# Editing a minibinder against AMP nucleosidase

Target, AMP nucleosidase (possibly one domain of it): MTEPESTAPVIAVFASDKGPGDPERASIMSQTGTYFAKRGARIVCLAENGIIPVPLITAARAAGGHVQIIADTSIVLPPALSGVTMDVLSMREERLERLAQLAQAYVALPGSLASASALFGTWAAARLQGRTPPVVMLNRHKAYEVIRGYAADVLSPGLVGYDRAVQFADTIEDLWARLSRLISETR

Starting binder: RKKAKKLIRYIIRKYMVYKKRLKKYFKKKEEDDDEEDEDEIEEEFEEALAALKEALIFFIDPAKEKMKQ

Predicted structure:
């Protein structure tokens, strides 16, 4: 490893610009990619079923950040993304296991609830590997409010250490603040 | 006492409550709008909620992990 960022956090960002929902999802992806890259984070992301979170990847790389794609066999990178590291794994469980191996923290951006499903699948895979990395979900305009409500009911005080398992942020700034604090506490 | 078993039953019971809330919400939306996209959104909500339920079970009860080793 010749890069000075060998201690830089690797964050799995789950995002999709497909499906009905927040019309600003592409902008949120771009802002997140730029924000994380400027703070030295490395991003790993999932690309499946022909869908690539392009705004996240392009913004992070334009800001000088490193991005790695974990993809299924359906993914063909557009020319704008040539040269991006991409690992192709045909089985979804293999992709989630690889994400779990690479990332120290998980983030879900609003736009598609499939992103939340992939995040929690990866989180379970990390648990099987003996780890419990932090999860922070961007709950902009209550995009994940049902998930937040369920988590709050189940992880109420006295049952489980909820504040370290799954957290919710309203802004990208808050998302990063929570994420960086939680990563620092596990190191 | 079986504290982990009680927690798992609670996790599952609350999952069923929130699943019912989702069905009610999408049933109201169908009365106003019957687009096929709402069926896909409902399915995605259910999948995400189920994935969280399963992850919480693994997080709370390590005994489930021993069965997979």
């Amino acid at each position: 490893m010749t890069e000075p960022e060998s201690t830089a956090p690797v964050i799995a960002v789950f995002a999709s610009d497909k499906g009905p929902g927040d019309p600003e999802r592409a902008s949120i992806m771009s802002q997140t990619g730029t924000y994380f890259a400027k703070r030295g984070a490395r991003i790993v992301c999932l690309a499946e079923n022909g869908i690539i979170p392009v705004p996240l990847i392009t913004a992070a790389r334009a800001a000088g950040g490193h991005v790695q794609i974990i993809a299924d066999t359906s993914i063909v990178l557009p020319p704008a993304l040539s040269g991006v590291t991409m690992d192709v794994l045909s089985m979804r469980e293999e992709r989630l296991e690889r994400l779990a191996q690479l990332a120290q923290a998980y983030v879900a951006l609003p736009g598609s609830l499939a992103s939340a499903s992939a995040l929690f699948g990866t989180w379970a895979a990390a648990r099987l590997q003996g780890r419990t990395p932090p999860v922070v979900m961007l709950n902009r305009h209550k995009a994940y409010e049902v998930i937040r409500g369920y988590a709050a009911d189940v992880l109420s005080p006295g049952l489980v250490g909820y504040d370290r398992a799954v957290q919710f942020a309203d802004t990208i700034e808050d998302l990063w603040a929570r994420l960086s604090r939680l990563i620092s506490e596990t190191r | 006492r079986k504290k982990a078993k009680k927690l798992i039953r609670y996790i599952i019971r609350k999952y069923m409550v929130y699943k019912k809330r989702l069905k009610k919400y999408f049933k109201k939306k169908e009365e106003d709008d019957d687009e096929e996209d709402e069926d896909e959104i409902e399915e995605e909500f259910e999948e995400a909620l189920a994935a969280l339920k399963e992850a919480l079970i693994f997080f709370i009860d390590p005994a489930k992990e021993k069965m997979k080793q």

All structures and binding effects described here are predicted by computation, not measured in a laboratory.

## Round 1

What does I11N, in the binder's first helix, do to the interaction?

Prediction: The modelled interaction gets much weaker. I11 rests against target V154 and hydrogen-bonds through its backbone to Y150, whereas the variant has no reliable placement. Polar asparagine probably makes a poor substitute on this hydrophobic patch.

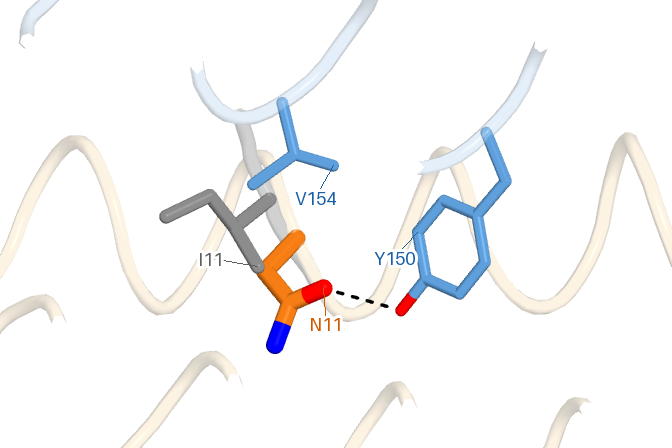
I11N beside target Y150 and V154, with the old side chain gray, the new one orange and target residues blue. Throughout, dashed lines are the polar contacts of just the one model drawn; the discussion ignores those that don't recur across predictions.

## Round 2

How does F59Y, in the second helix, compare with the baseline?

Prediction: It ranks about the same and is not kept. Tyrosine preserves phenylalanine's contacts with target W123 and T132, adds R127 and Y162, and makes a backbone hydrogen bond to R127. The extra contacts bring no evident gain.

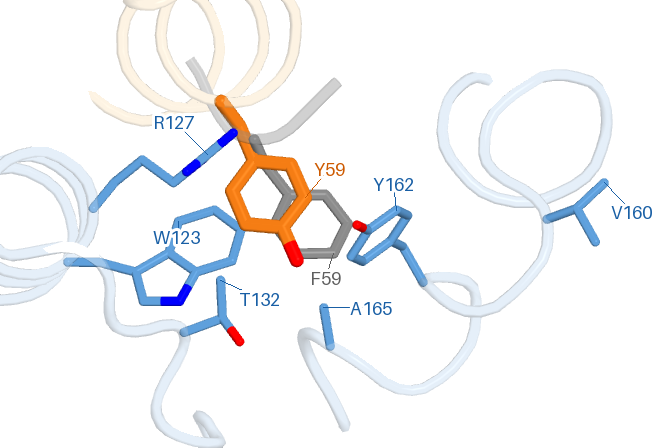
F59Y among target W123, R127, T132 and Y162.

## Round 3

What happens when binder position 11 takes leucine, in I11L?

Prediction: Predicted affinity is lower, though the drop is smaller than with asparagine. No dependable pose emerges to replace isoleucine's fit against target Y150 and V154. Leucine is also hydrophobic but branches farther from the backbone, so shape seems to matter too.

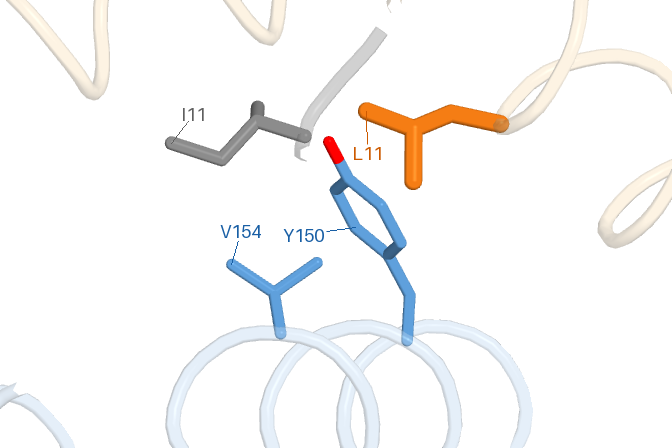
I11L overlaid on the baseline pose, near target Y150 and V154.

## Round 4

How does the second helix respond to A55L?

Prediction: The variant is a far poorer predicted binder. Alanine sits against target W123, and with leucine the complex cannot be placed with confidence. In this baseline's arrangement, there may be too little room for the larger side chain.

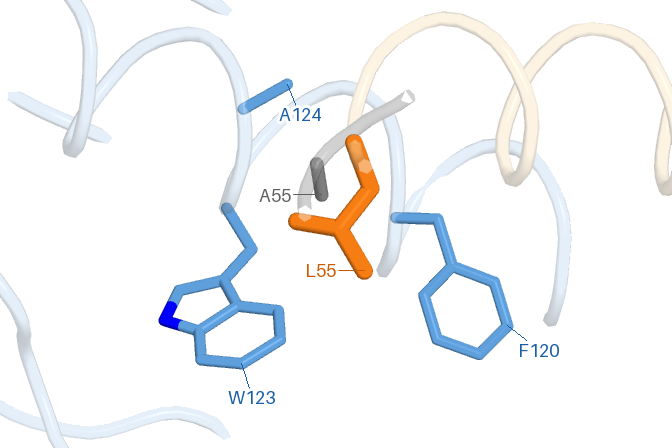
A55L near target F120, W123 and A124.

## Round 5

What comes of F58I, about a turn along the same helix?

Prediction: The modelled interaction gets stronger, and F58I enters the baseline. Phenylalanine only grazes target A124 and R127, while isoleucine settles against R127 and L128. Binder P62 also reaches R127, and E44 meets target L113. A compact hydrophobic side chain may seat better here than a ring.

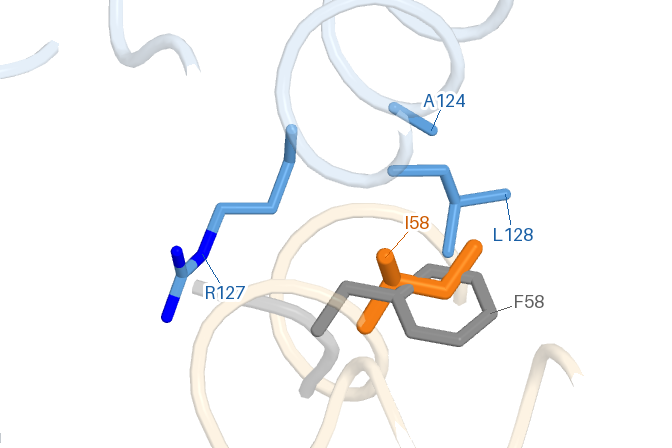
F58I beside target A124, R127 and L128.

## Round 6

What is the effect of L7I, early in the first helix?

Prediction: The edit is predicted to be harmless but no help, so L7 stays. Leucine lies against target G158 and L159, and isoleucine merely brushes L159. This loop contact appears to be a forgiving one.

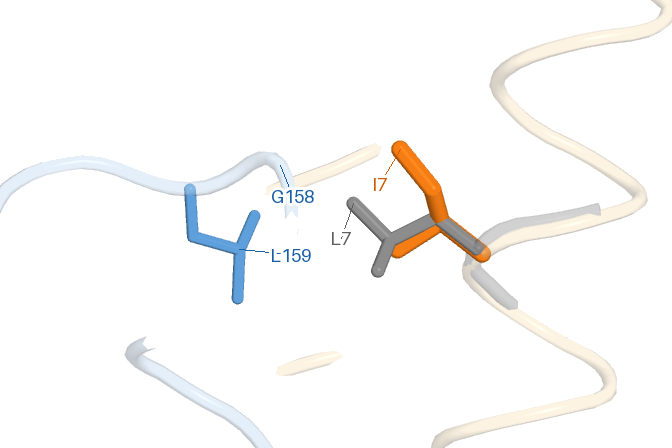
L7I next to target G158 and L159.

## Round 7

How does the binder fare with P62F, late in the second helix?

Prediction: Predicted affinity is higher, and the edit is carried forward. Proline contacts only target R127. Phenylalanine reaches W123, R127, T132, L155, Y162 and A165, plausibly burying its ring in a largely hydrophobic pocket. Removing proline may also steady the helix.

The pose shifts as well. Among other changes, binder Y18 gains target V146 and binder E47 hydrogen-bonds to target S112, while binder Y10 and I41 leave target P157 and P20, respectively. The benefit may therefore extend beyond the pocket.

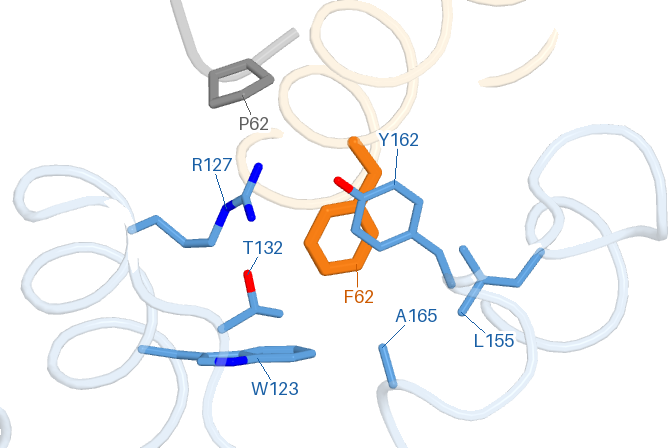
P62F among target W123, R127, T132, L155, Y162 and A165, with the old binder overlaid on the new pose.

## Round 8

Where does A51D, midway along the second helix, rank?

Prediction: It ranks far lower. Alanine lies close to target A116 and S117, and the aspartate variant finds no convincing pose. A likely reason is that a larger, charged group is hard to bury where two helices meet closely.

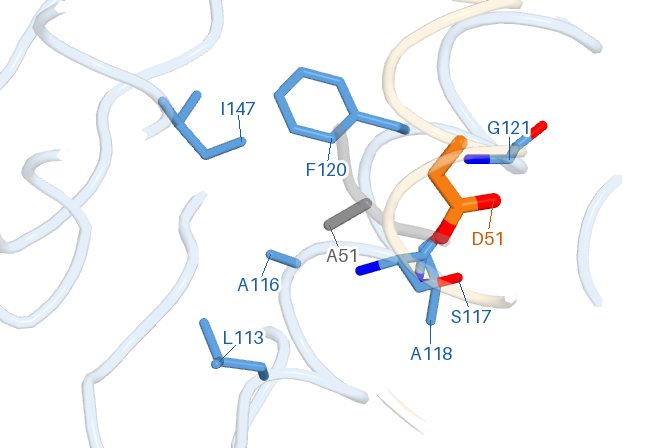
A51D overlaid on the baseline pose, near target A116, S117 and F120.

## Round 9

What does arginine do at binder position 55, in A55R?

Prediction: The edit is predicted to be very harmful. In the current baseline, alanine nestles against target F120 and Y150. With arginine the binding geometry is uncertain, perhaps because its length and charge cannot be accommodated beside those rings.

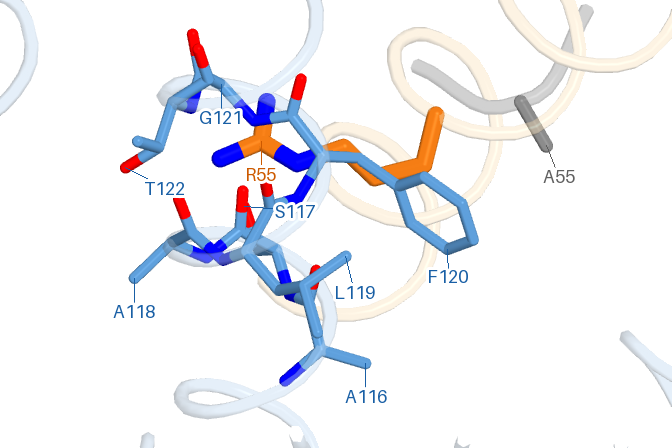
A55R overlaid on the baseline pose, near target S117, F120 and G121.

## Round 10

How does I58H alter the binder's standing?

Prediction: Predicted affinity is much lower. Histidine touches target F120 and W123, just as isoleucine now does, but other contacts disappear. Binder D61 loses its salt bridge to target R127, binder F62 leaves target T132, and binder E47 leaves target L113. A polar ring may sit awkwardly here and unsettle its neighbours.

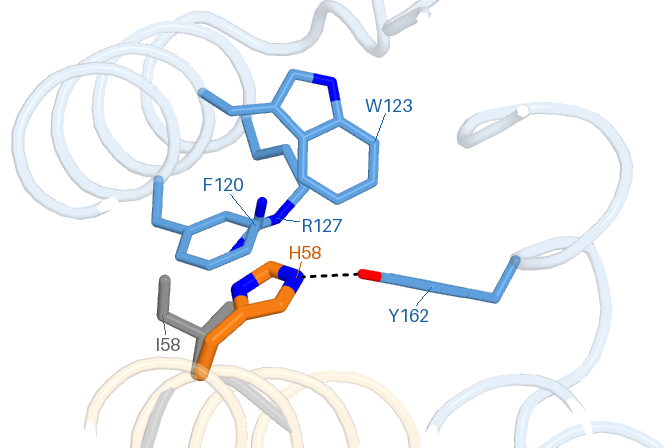
I58H near target F120, W123 and R127, with the old binder overlaid on the new pose.

## Round 11

What follows from L22I in the first helix?

Prediction: The modelled interaction is essentially unchanged, and the baseline stands. Both side chains meet target V146, which seems to accept either hydrophobic shape. Elsewhere, binder I58 gains target A124 while binder L56 loses target Y150.

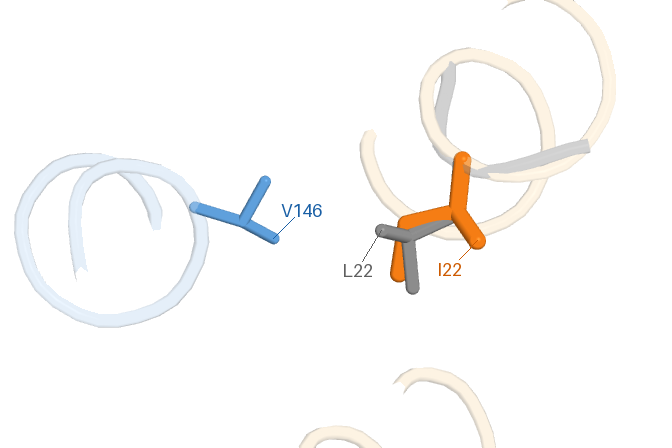
L22I beside target V146.

## Round 12

What does E54L mean for the second helix's interaction with the target?

Prediction: The variant is a better predicted binder and becomes the baseline. Glutamate contacts target F120, and leucine covers both F120 and G121. A nonpolar side chain probably suits this ring and the space left by glycine better than a charged one. Binder F26 also gains target L113, and E44 replaces E47 as the binder's hydrogen-bond partner for target S112.

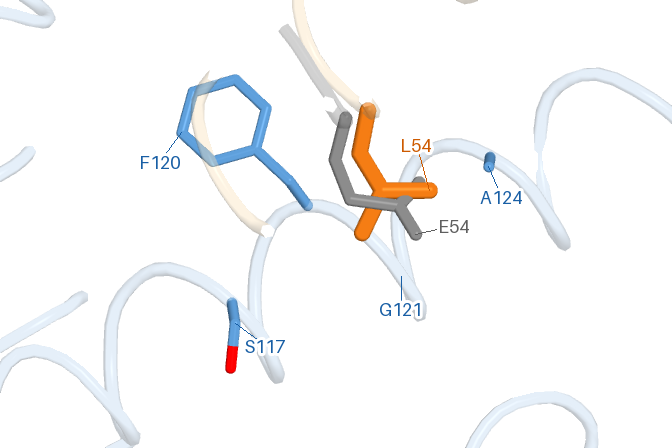
E54L near target S117, F120, G121 and A124.

## Round 13

How does E47H, earlier in that helix, turn out?

Prediction: The modelled interaction gets far weaker. Glutamate lies against target L113 and A114 and hydrogen-bonds to S117. In a shifted pose, histidine instead meets G111, S112 and Y144, hydrogen-bonding to the last. Binder K14 loses target V154, and the recently gained F26 contact and E44 hydrogen bond vanish. Glutamate may help hold the helix in register.

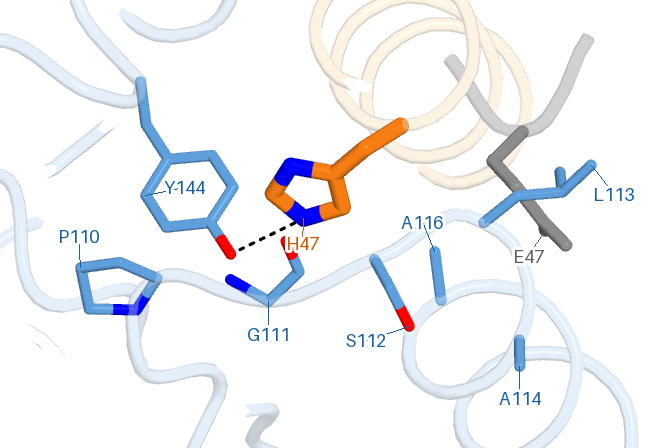
E47H near target G111, S112, L113, A114 and Y144.

## Round 14

What is the result of Y25I in the first helix?

Prediction: It ranks level with the baseline and is not adopted. Tyrosine has no consistent contact with the target, and isoleucine only skims V146. The position is probably too peripheral to matter much.

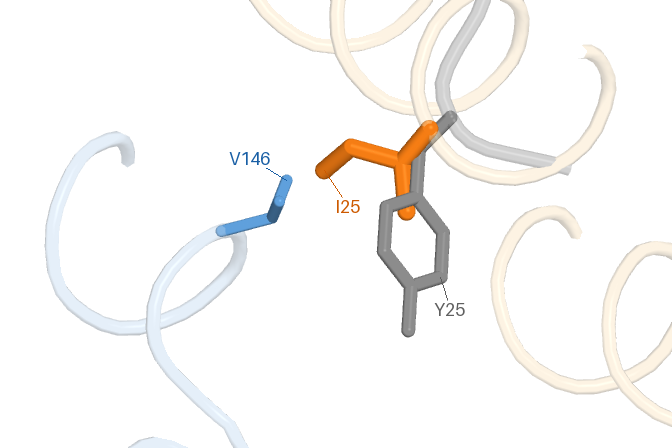
Y25I near target V146.

## Round 15

What does A55L do in the current baseline?

Prediction: This time it is predicted to be harmless, but without a gain, so alanine stays. Leucine keeps the contacts with target F120 and Y150 and adds W123 and I147, while binder K14 loses target V154. The edits and pose shift since round 4 may have made room, showing that an edit's effect can depend on its background.

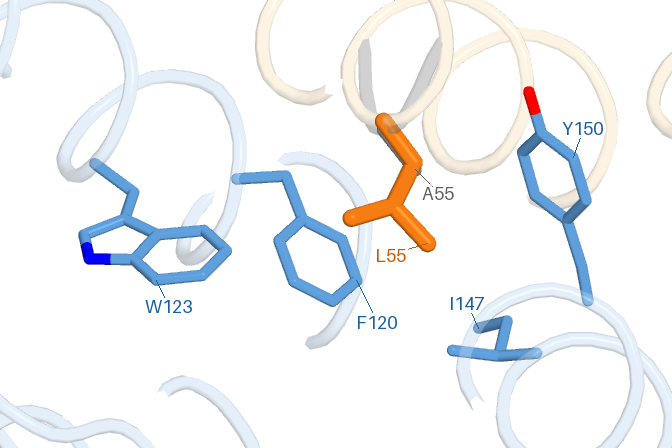
A55L among target F120, W123, I147 and Y150.

## The resulting design

The best design comes from round 12 and carries F58I, P62F and E54L. It ranks far higher than the starting binder, with a confidently modelled interface.

Final binder: RKKAKKLIRYIIRKYMVYKKRLKKYFKKKEEDDDEEDEDEIEEEFEEALAALKLALIIFIDFAKEKMKQ

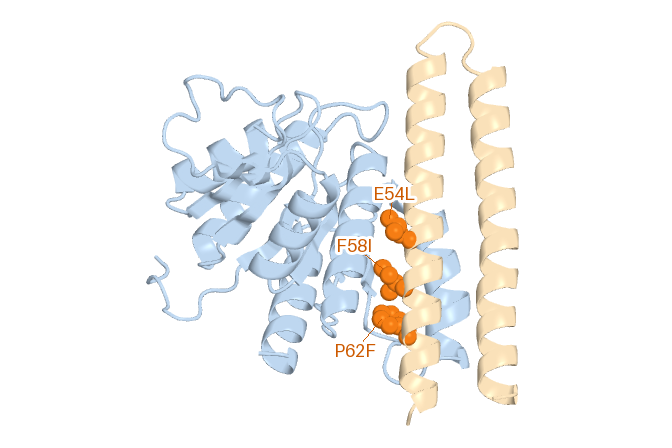
The final complex, with the target pale blue, the binder pale orange and side chains that differ from the start as orange spheres.

## What does this target want from a binder?

The predictions favor hydrophobic side chains of suitable shape along the binder's second helix: leucine at 54 against target F120 and G121, isoleucine at 58 against W123 and A124, and phenylalanine at 62 in the pocket around W123, L155 and Y162. Alanine suits binder positions 51 and 55, and glutamate at 47 supplies a hydrogen bond to target S117.

On the first helix, they favor isoleucine at 11 against target Y150 and V154. Binder K14 and Y18 make polar contacts with target D153, and binder D61 and E65 form salt bridges with target R127, though these positions are untested. Binder positions 7, 22 and 25 tolerate isoleucine without benefit.

The modelled results argue against aspartate at binder position 51, arginine at 55, histidine at 47 or 58, and asparagine or leucine at 11. Leucine at 55 is neutral at best, and additional contacts alone do not ensure higher predicted affinity.